The target is the phage head-tail adapter protein from Hyphomicrobiales.

Target sequence: MRAGAKSLHPGRLTKVVTLERAATAPSGDTVWTADGTLRAGIEPVGAGERELAGHVEGTATHRILLNGRAAVTSRDRLVLGDRRFRILAAYDPDETGRWLVCLVEEASR

Starting binder: GDEELARAVDAEYDVVVDYALRMLDVVLGDEERGRAIRAMFKDPEEAYDRAKRGEASRREMRRLLRRLRRLRRRAERELRALLAEAAQ

Predicted structure:
Amino acid sequence: MRAGAKSLHPGRLTKVVTLERAATAPSGDTVWTADGTLRAGIEPVGAGERELAGHVEGTATHRILLNGRAAVTSRDRLVLGDRRFRILAAYDPDETGRWLVCLVEEASR
Amino acid sequence: GDEELARAVDAEYDVVVDYALRMLDVVLGDEERGRAIRAMFKDPEEAYDRAKRGEASRREMRRLLRRLRRLRRRAERELRALLAEAAQ
Repeated sequence: MRAGAKSLHPGRLTKVVTLERAATAPSGDTVWTADGTLRAGIEPVGAGERELAGHVEGTATHRILLNGRAAVTSRDRLVLGDRRFRILAAYDPDETGRWLVCLVEEASR
Repeated sequence: GDEELARAVDAEYDVVVDYALRMLDVVLGDEERGRAIRAMFKDPEEAYDRAKRGEASRREMRRLLRRLRRLRRRAERELRALLAEAAQ
């Protein structure tokens, strides 16, 4: 039994988010285009997750649990309604390939 | 032994999770079906969490393993049905 590990459950995937890809317009502005939807579990970060994110730029606000088959990169963002989440780090939490965790910073606007 | 039982439970749970994730992908955008699928795995998830915390006896672990094996077979059948429906 994996002692002390946070349980990874399909039941946590209660949200549906939009995956948006970044591109640079000729003006230099970032243009975001929707590229599908994903089931997601969204939770505030704990202390250990804040420490992991502290090795990258930004302040983690949430962790987002996704299917490991999701083709998500650090240049992408995740959107839930009017909530926007910048991806700070993405990792396979148990190295099985079934899950992907994104540590994200929610944009104020 | 106890180690073998724990490994078997972990292995079955991992397979069950894979089926659940595939089912949730197939019904993406269907909130009612999504809720039904998550409900199917709720009690097994709670039992697995208890086992991970060391709160399950050997007898409870054997029971959990049997339940996970049944759930795996059910999930396989339901996924097959969902995929067949989606192909129409």

All structures and changes in binding described here are predictions, not measurements.

## Design 1

With the starting binder as the template, what does Glu45→Lys in helix 2 do?

The design scores below the template and is set aside. Glu45 rests against target His9 and hydrogen-bonds to the backbone of target Gly11, whereas the lysine variant has no reliable placement. The acidic side chain probably helps hold the binder in this orientation.

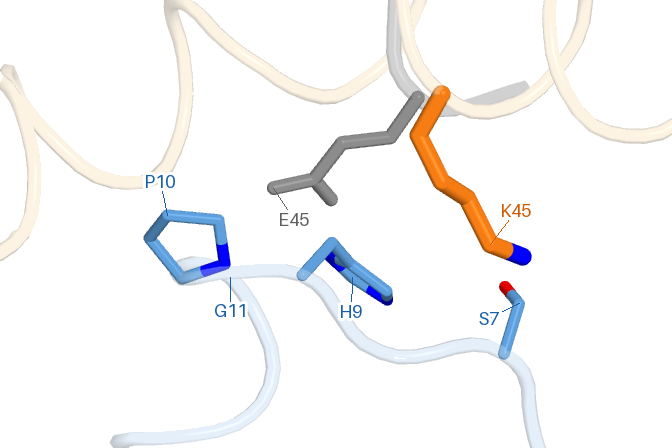
Glu45→Lys, with the old side chain in gray, the new one in orange, and target Ser7, His9, Pro10 and Gly11 in blue. These views use one predicted model apiece and draw its polar contacts as dashes; the text goes by what most predictions agree on, which may be fewer bonds.

## Design 2

How do Asp18→Tyr and Leu21→Ile fare together in helix 1?

The modelled interface deteriorates sharply, and neither mutation is kept. Asp18 forms a salt bridge with target Arg69, while Leu21 nestles against target Pro10, Arg98 and Trp99. The variant's position is uncertain. Losing the charge, moving the side-chain branch nearer the backbone, or both could be responsible.

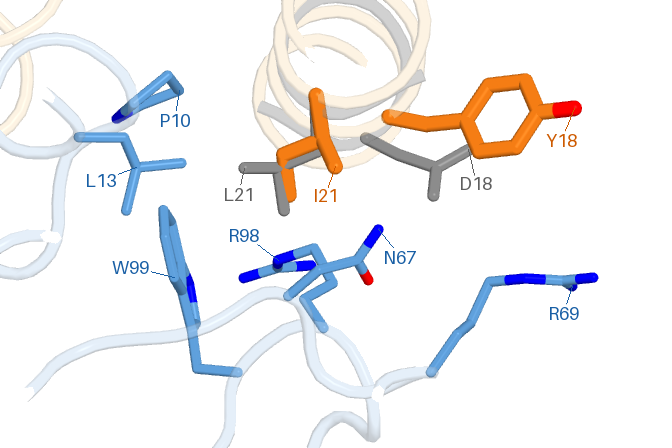
Asp18→Tyr and Leu21→Ile, with target Pro10, Asn67, Arg69, Arg98 and Trp99.

## Design 3

What follows from Tyr13→Met in helix 1?

This design scores about level with the template, which keeps its tyrosine. Tyr13 both hydrogen-bonds to and lies against target His9, while methionine only grazes it. Those tyrosine contacts therefore seem to contribute little.

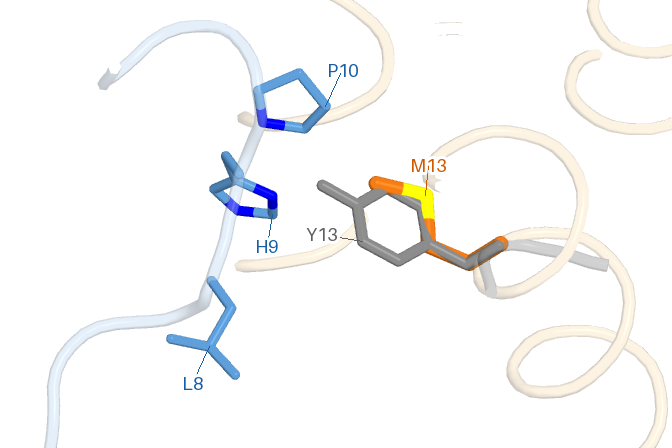
Tyr13→Met beside target Leu8, His9 and Pro10.

## Design 4

What happens when Glu45→Asp shortens this helix 2 side chain?

The mutation is computed to be roughly neutral and is not adopted. Aspartate stays against target His9 and hydrogen-bonds to it, replacing glutamate's bond to the target Gly11 backbone. Binder Val17 also gains contact with target Arg98. The shorter acid apparently trades one polar interaction for a comparable one.

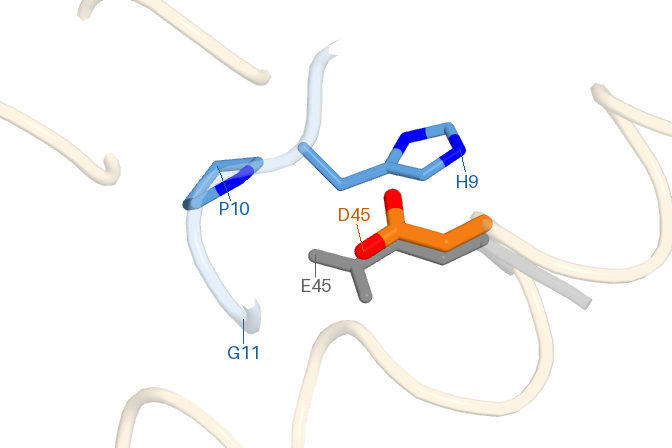
Glu45→Asp with target His9, Pro10 and Gly11.

## Design 5

How does the binder respond to Asp25→Ala in helix 1?

The modelled interface deteriorates, so Asp25 stays. Its hydrogen bond to target Asn67 is one that alanine's methyl group cannot make, and the variant cannot be placed with confidence. This suggests that the polar contact helps seat the helix.

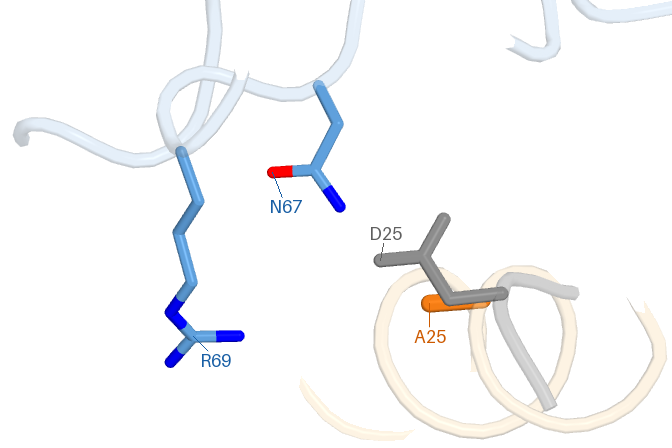
Asp25→Ala near target Asn67 and Arg69.

## Design 6

What is the effect of Asp14→Gln in helix 1?

The design scores above the template and takes its place. Both the old and new residues make a backbone hydrogen bond with target Arg98, so the contacts do not explain the gain. Glutamine generally suits a helix better than aspartate, which may contribute.

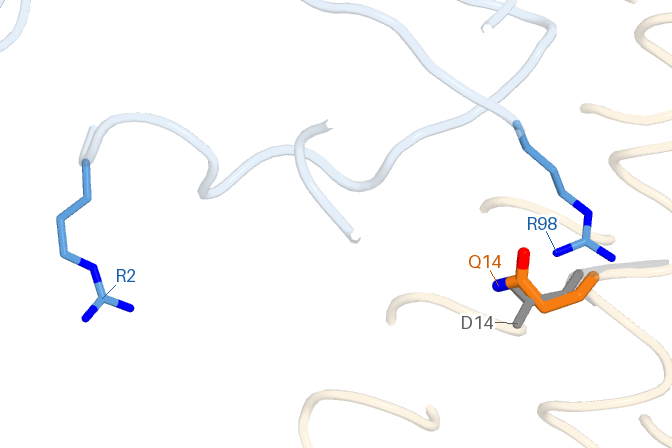
Asp14→Gln with target Arg2 and Arg98.

## Design 7

What comes of combining Leu28→Glu, in the loop, with Glu45→Ser, in helix 2?

The pair is computed to be strongly unfavorable and is dropped. Leu28 lies across target Val16, Thr37 and Arg39. Glutamate retains only the packing against Thr37, while adding hydrogen bonds to that residue and the target Leu38 backbone. Ser45 still meets target His9 but loses the bond to Gly11.

Elsewhere, binder Tyr13 and Val17 part from target His9 and Pro10, respectively. The new hydrogen bonds may be poor compensation for lost nonpolar packing, though neither mutation can be blamed alone.

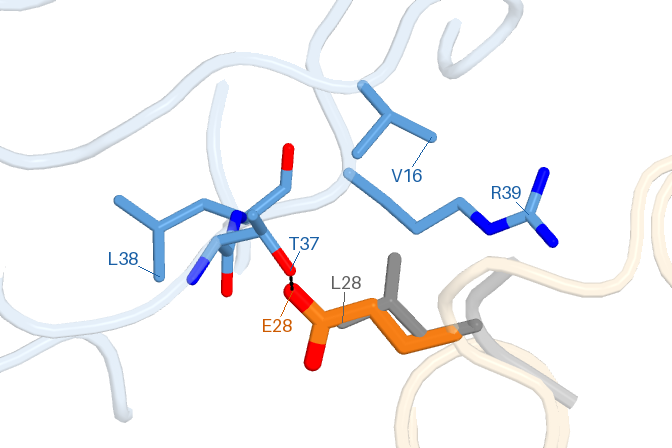
Leu28→Glu against target Val16, Thr37, Leu38 and Arg39.

## Design 8

How does Asp18→Arg in helix 1 compare with the template?

It scores far below, and aspartate is retained. The mutation replaces the acidic partner of target Arg69 with another positive charge, and no dependable binding arrangement emerges. A lost salt bridge and repulsion from the nearby target arginines are plausible causes.

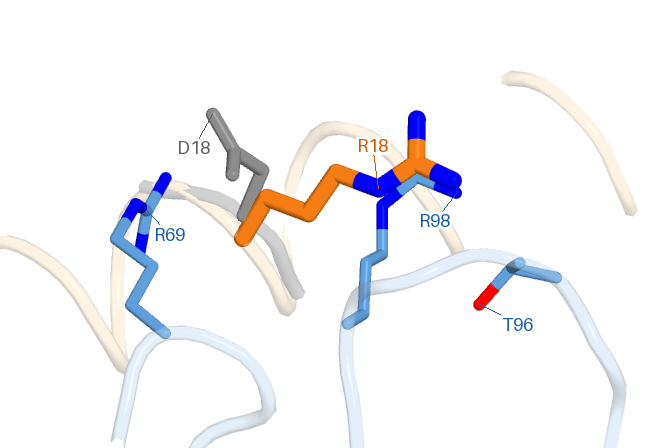
Asp18→Arg, with the variant overlaid on the template's pose near target Arg69, Thr96 and Arg98.

## Design 9

What does Val17→Phe do in helix 1?

The modelled interface deteriorates greatly, leaving the template unchanged. Valine fits against target Pro10 and Trp99, but the phenylalanine variant has no convincing placement. Both side chains are hydrophobic, so the likely problem is a ring too large for the space.

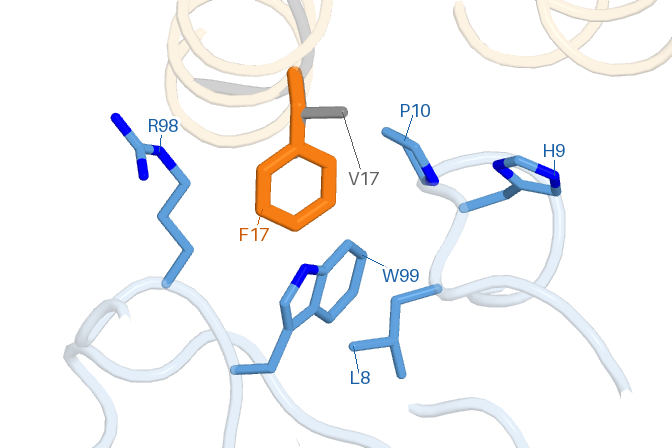
Val17→Phe, with the variant superimposed on the template's pose beside target His9, Pro10, Arg98 and Trp99.

## Design 10

How does Glu45→Lys in helix 2 fare on the template that carries Gln14?

It scores about the same as the template and is not carried forward. The binder adopts a different pose, in which Lys45 touches target Leu52 instead of glutamate's partners, His9 and Gly11. A similar outcome can thus conceal a different interface, and this one does not show that lysine suits the original site.

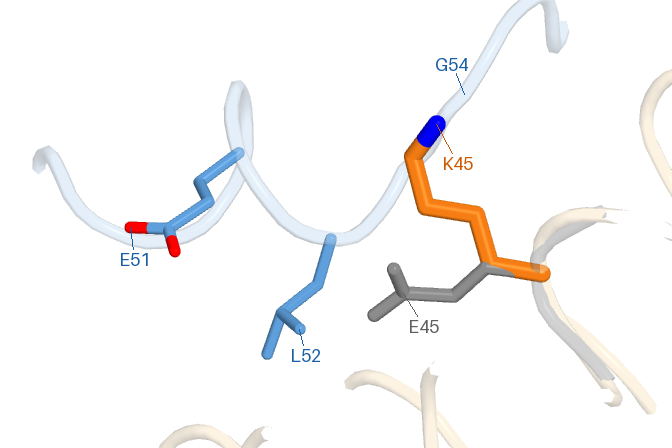
Glu45→Lys, with the old binder overlaid on the new pose near target Glu51, Leu52 and Gly54.

## Design 11

What results from Met40→Glu in helix 2?

The mutation is computed to be highly unfavorable and is discarded. Met40 has no persistent contact with the target, and the variant's placement is unresolved, so contacts offer no explanation. A charge here might disturb the binder's own hydrophobic packing.

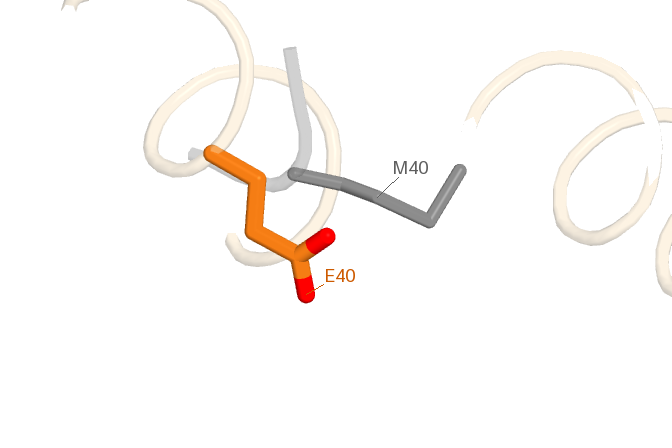
Met40→Glu, with the variant overlaid on the template's pose and no target residue close enough to draw.

## Design 12

Where does Asp49→Arg in helix 2 leave the design?

It scores far below the template, which keeps Asp49. The aspartate hydrogen-bonds to target Ser7 and His9 and sits against the histidine. With arginine, the binder has no trustworthy pose. A long, positive hydrogen-bond donor is probably a poor substitute for a compact acceptor here.

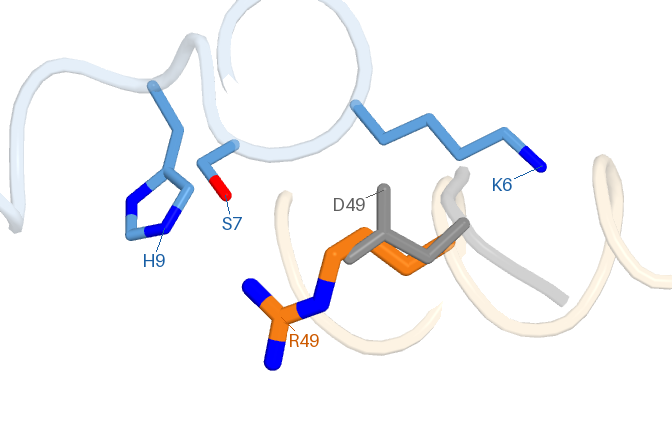
Asp49→Arg beside target Lys6, Ser7 and His9.

## Design 13

What happens with Arg22→Asp in helix 1?

The modelled interface improves, and this design becomes the template. Arg22 merely brushes target Arg69, whereas Asp22 forms a salt bridge with it. Binder Asp18 switches its own bridge from Arg69 to target Arg98, and both Asp18 and Gln14 now press against Arg98. Binder Asp49 loses its hydrogen bond to target Ser7.

The gain plausibly comes from removing a like charge and giving each of these target arginines its own acidic partner.

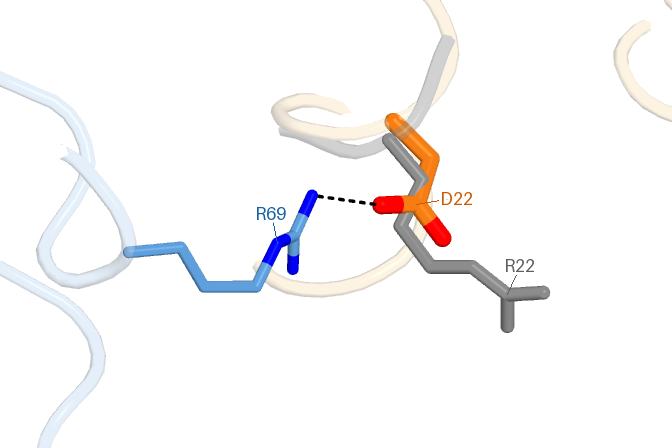
Arg22→Asp with target Arg69.

## Design 14

How do Asp18→Glu in helix 1 and Glu45→Leu in helix 2 perform together?

The design scores far below the template, and both mutations are dropped. Asp18 pairs with target Arg98, and Glu45 contacts target His9 and Gly11, but the variant cannot be positioned reliably. The longer acid may misalign the salt bridge, and leucine's side chain cannot hydrogen-bond. Their separate effects remain unknown.

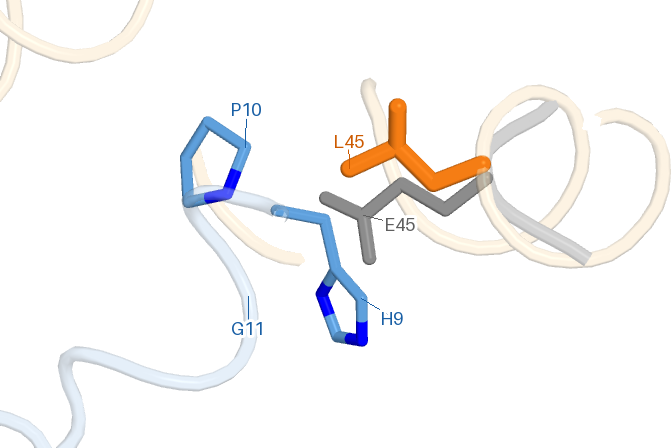
Glu45→Leu near target His9, Pro10 and Gly11.

## Design 15

What follows when Ala8→Arg in helix 1 accompanies Gly34→Ala in helix 2?

The combination is computed to be favorable, and both mutations enter the template. Binder position 8 has no lasting target contact before or after, and position 34 only skims target Arg39 in either form. Elsewhere, binder Glu31 gains a salt bridge with Arg39, while binder Asp25 loses one with target Arg69.

Alanine might steady helix 2 and help position Glu31, but the mutated residues' own contacts do not explain the result, and neither can be credited alone.

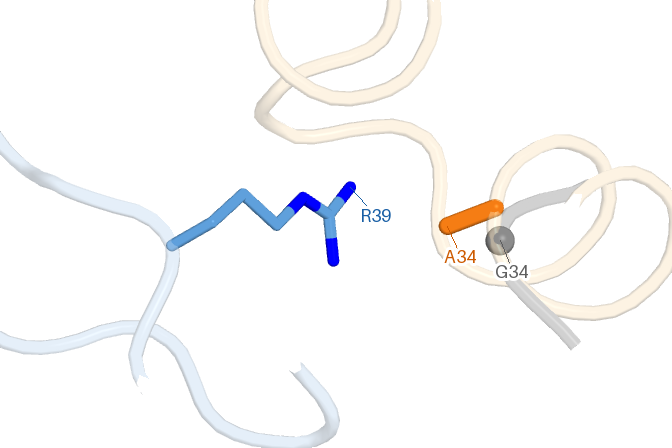
Gly34→Ala beside target Arg39.

## Design 16

What is the outcome of Arg38→Val in helix 2?

The modelled interface deteriorates markedly, so Arg38 remains. Although close to the like charge of target Arg39, this arginine lies along target Gly11 and Thr14 and hydrogen-bonds to the target Leu13 backbone. Valine reaches only Gly11.

Backbone hydrogen bonds also disappear between binder Gln14 and target Arg98, and from binder Leu24 and Val27 to target Arg39. Binder Asp25 regains its bridge to target Arg69, apparently too little to offset the wider loosening.

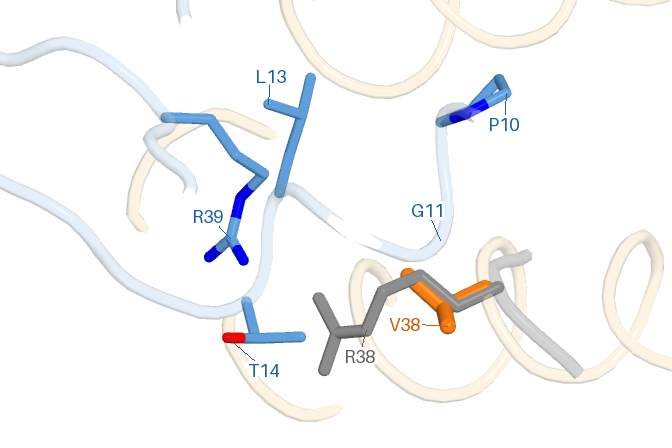
Arg38→Val with target Pro10, Gly11, Leu13, Thr14 and Arg39.

## Design 17

What does Arg38→Tyr do at the same position?

It is computed to be strongly unfavorable and is not kept. Tyrosine preserves the contacts with target Gly11, Thr14 and the Leu13 backbone, and adds a hydrogen bond to target Arg39. Binder Val27, however, loses its backbone hydrogen bond with Arg39. That loss also occurs with Arg38→Val and may matter, though the contacts do not fully explain so large a decline.

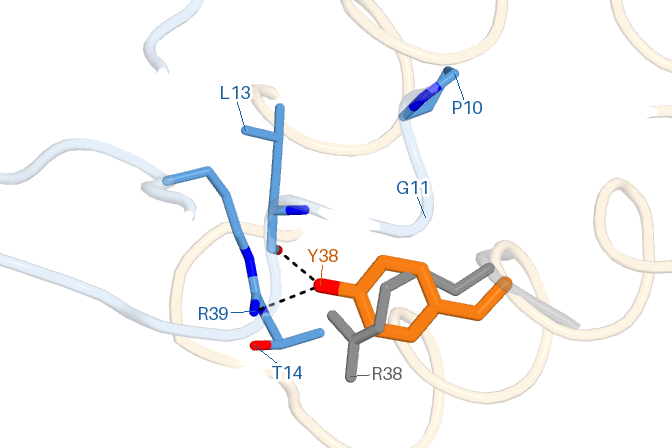
Arg38→Tyr with target Pro10, Gly11, Leu13, Thr14 and Arg39.

## What the target wants

The best overall is design 15, which carries Ala8→Arg, Asp14→Gln, Arg22→Asp and Gly34→Ala. It scores far above the starting binder, and its interface is predicted with confidence.

Final binder: GDEELARRVDAEYQVVVDYALDMLDVVLGDEERARAIRAMFKDPEEAYDRAKRGEASRREMRRLLRRLRRLRRRAERELRALLAEAAQ

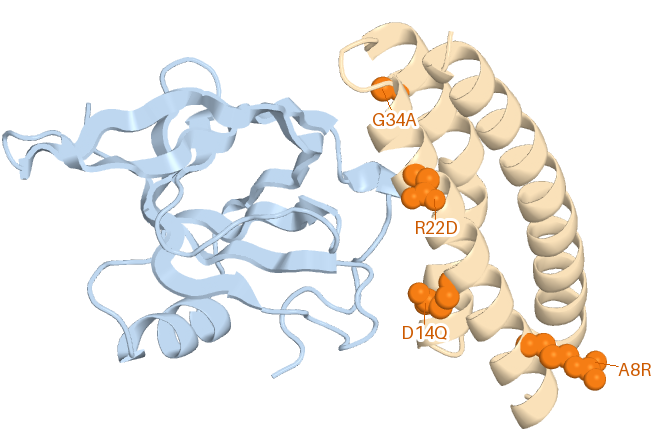
The final complex, with the target in pale blue, the binder in pale orange and the side chains that differ from the start as orange spheres.

The predictions favor a nonpolar center, with binder Val17, Ala20, Leu21 and Leu24 covering the region around target Pro10 and Trp99, and binder Leu28 lying over target Val16, Thr37 and Arg39. Beside it, they favor acids at binder positions 18, 22 and 31, facing target Arg98, Arg69 and Arg39, respectively, and a hydrogen-bonding Asp25 for target Asn67. Glutamine is preferred to aspartate at binder position 14, while Arg8 and Ala34 are supported only as a pair.

Along the target stretch from His9 to Thr14, the modelled interface is best served by binder Arg38, Asp49 and either acid at position 45. Binder position 13 tolerates methionine as well as tyrosine.

In the binder, the predictions argue against a bulky ring at 17, arginine at 18 or 49, alanine at 25, valine or tyrosine at 38, and glutamate in place of Met40, even though that methionine makes no consistent contact with the target.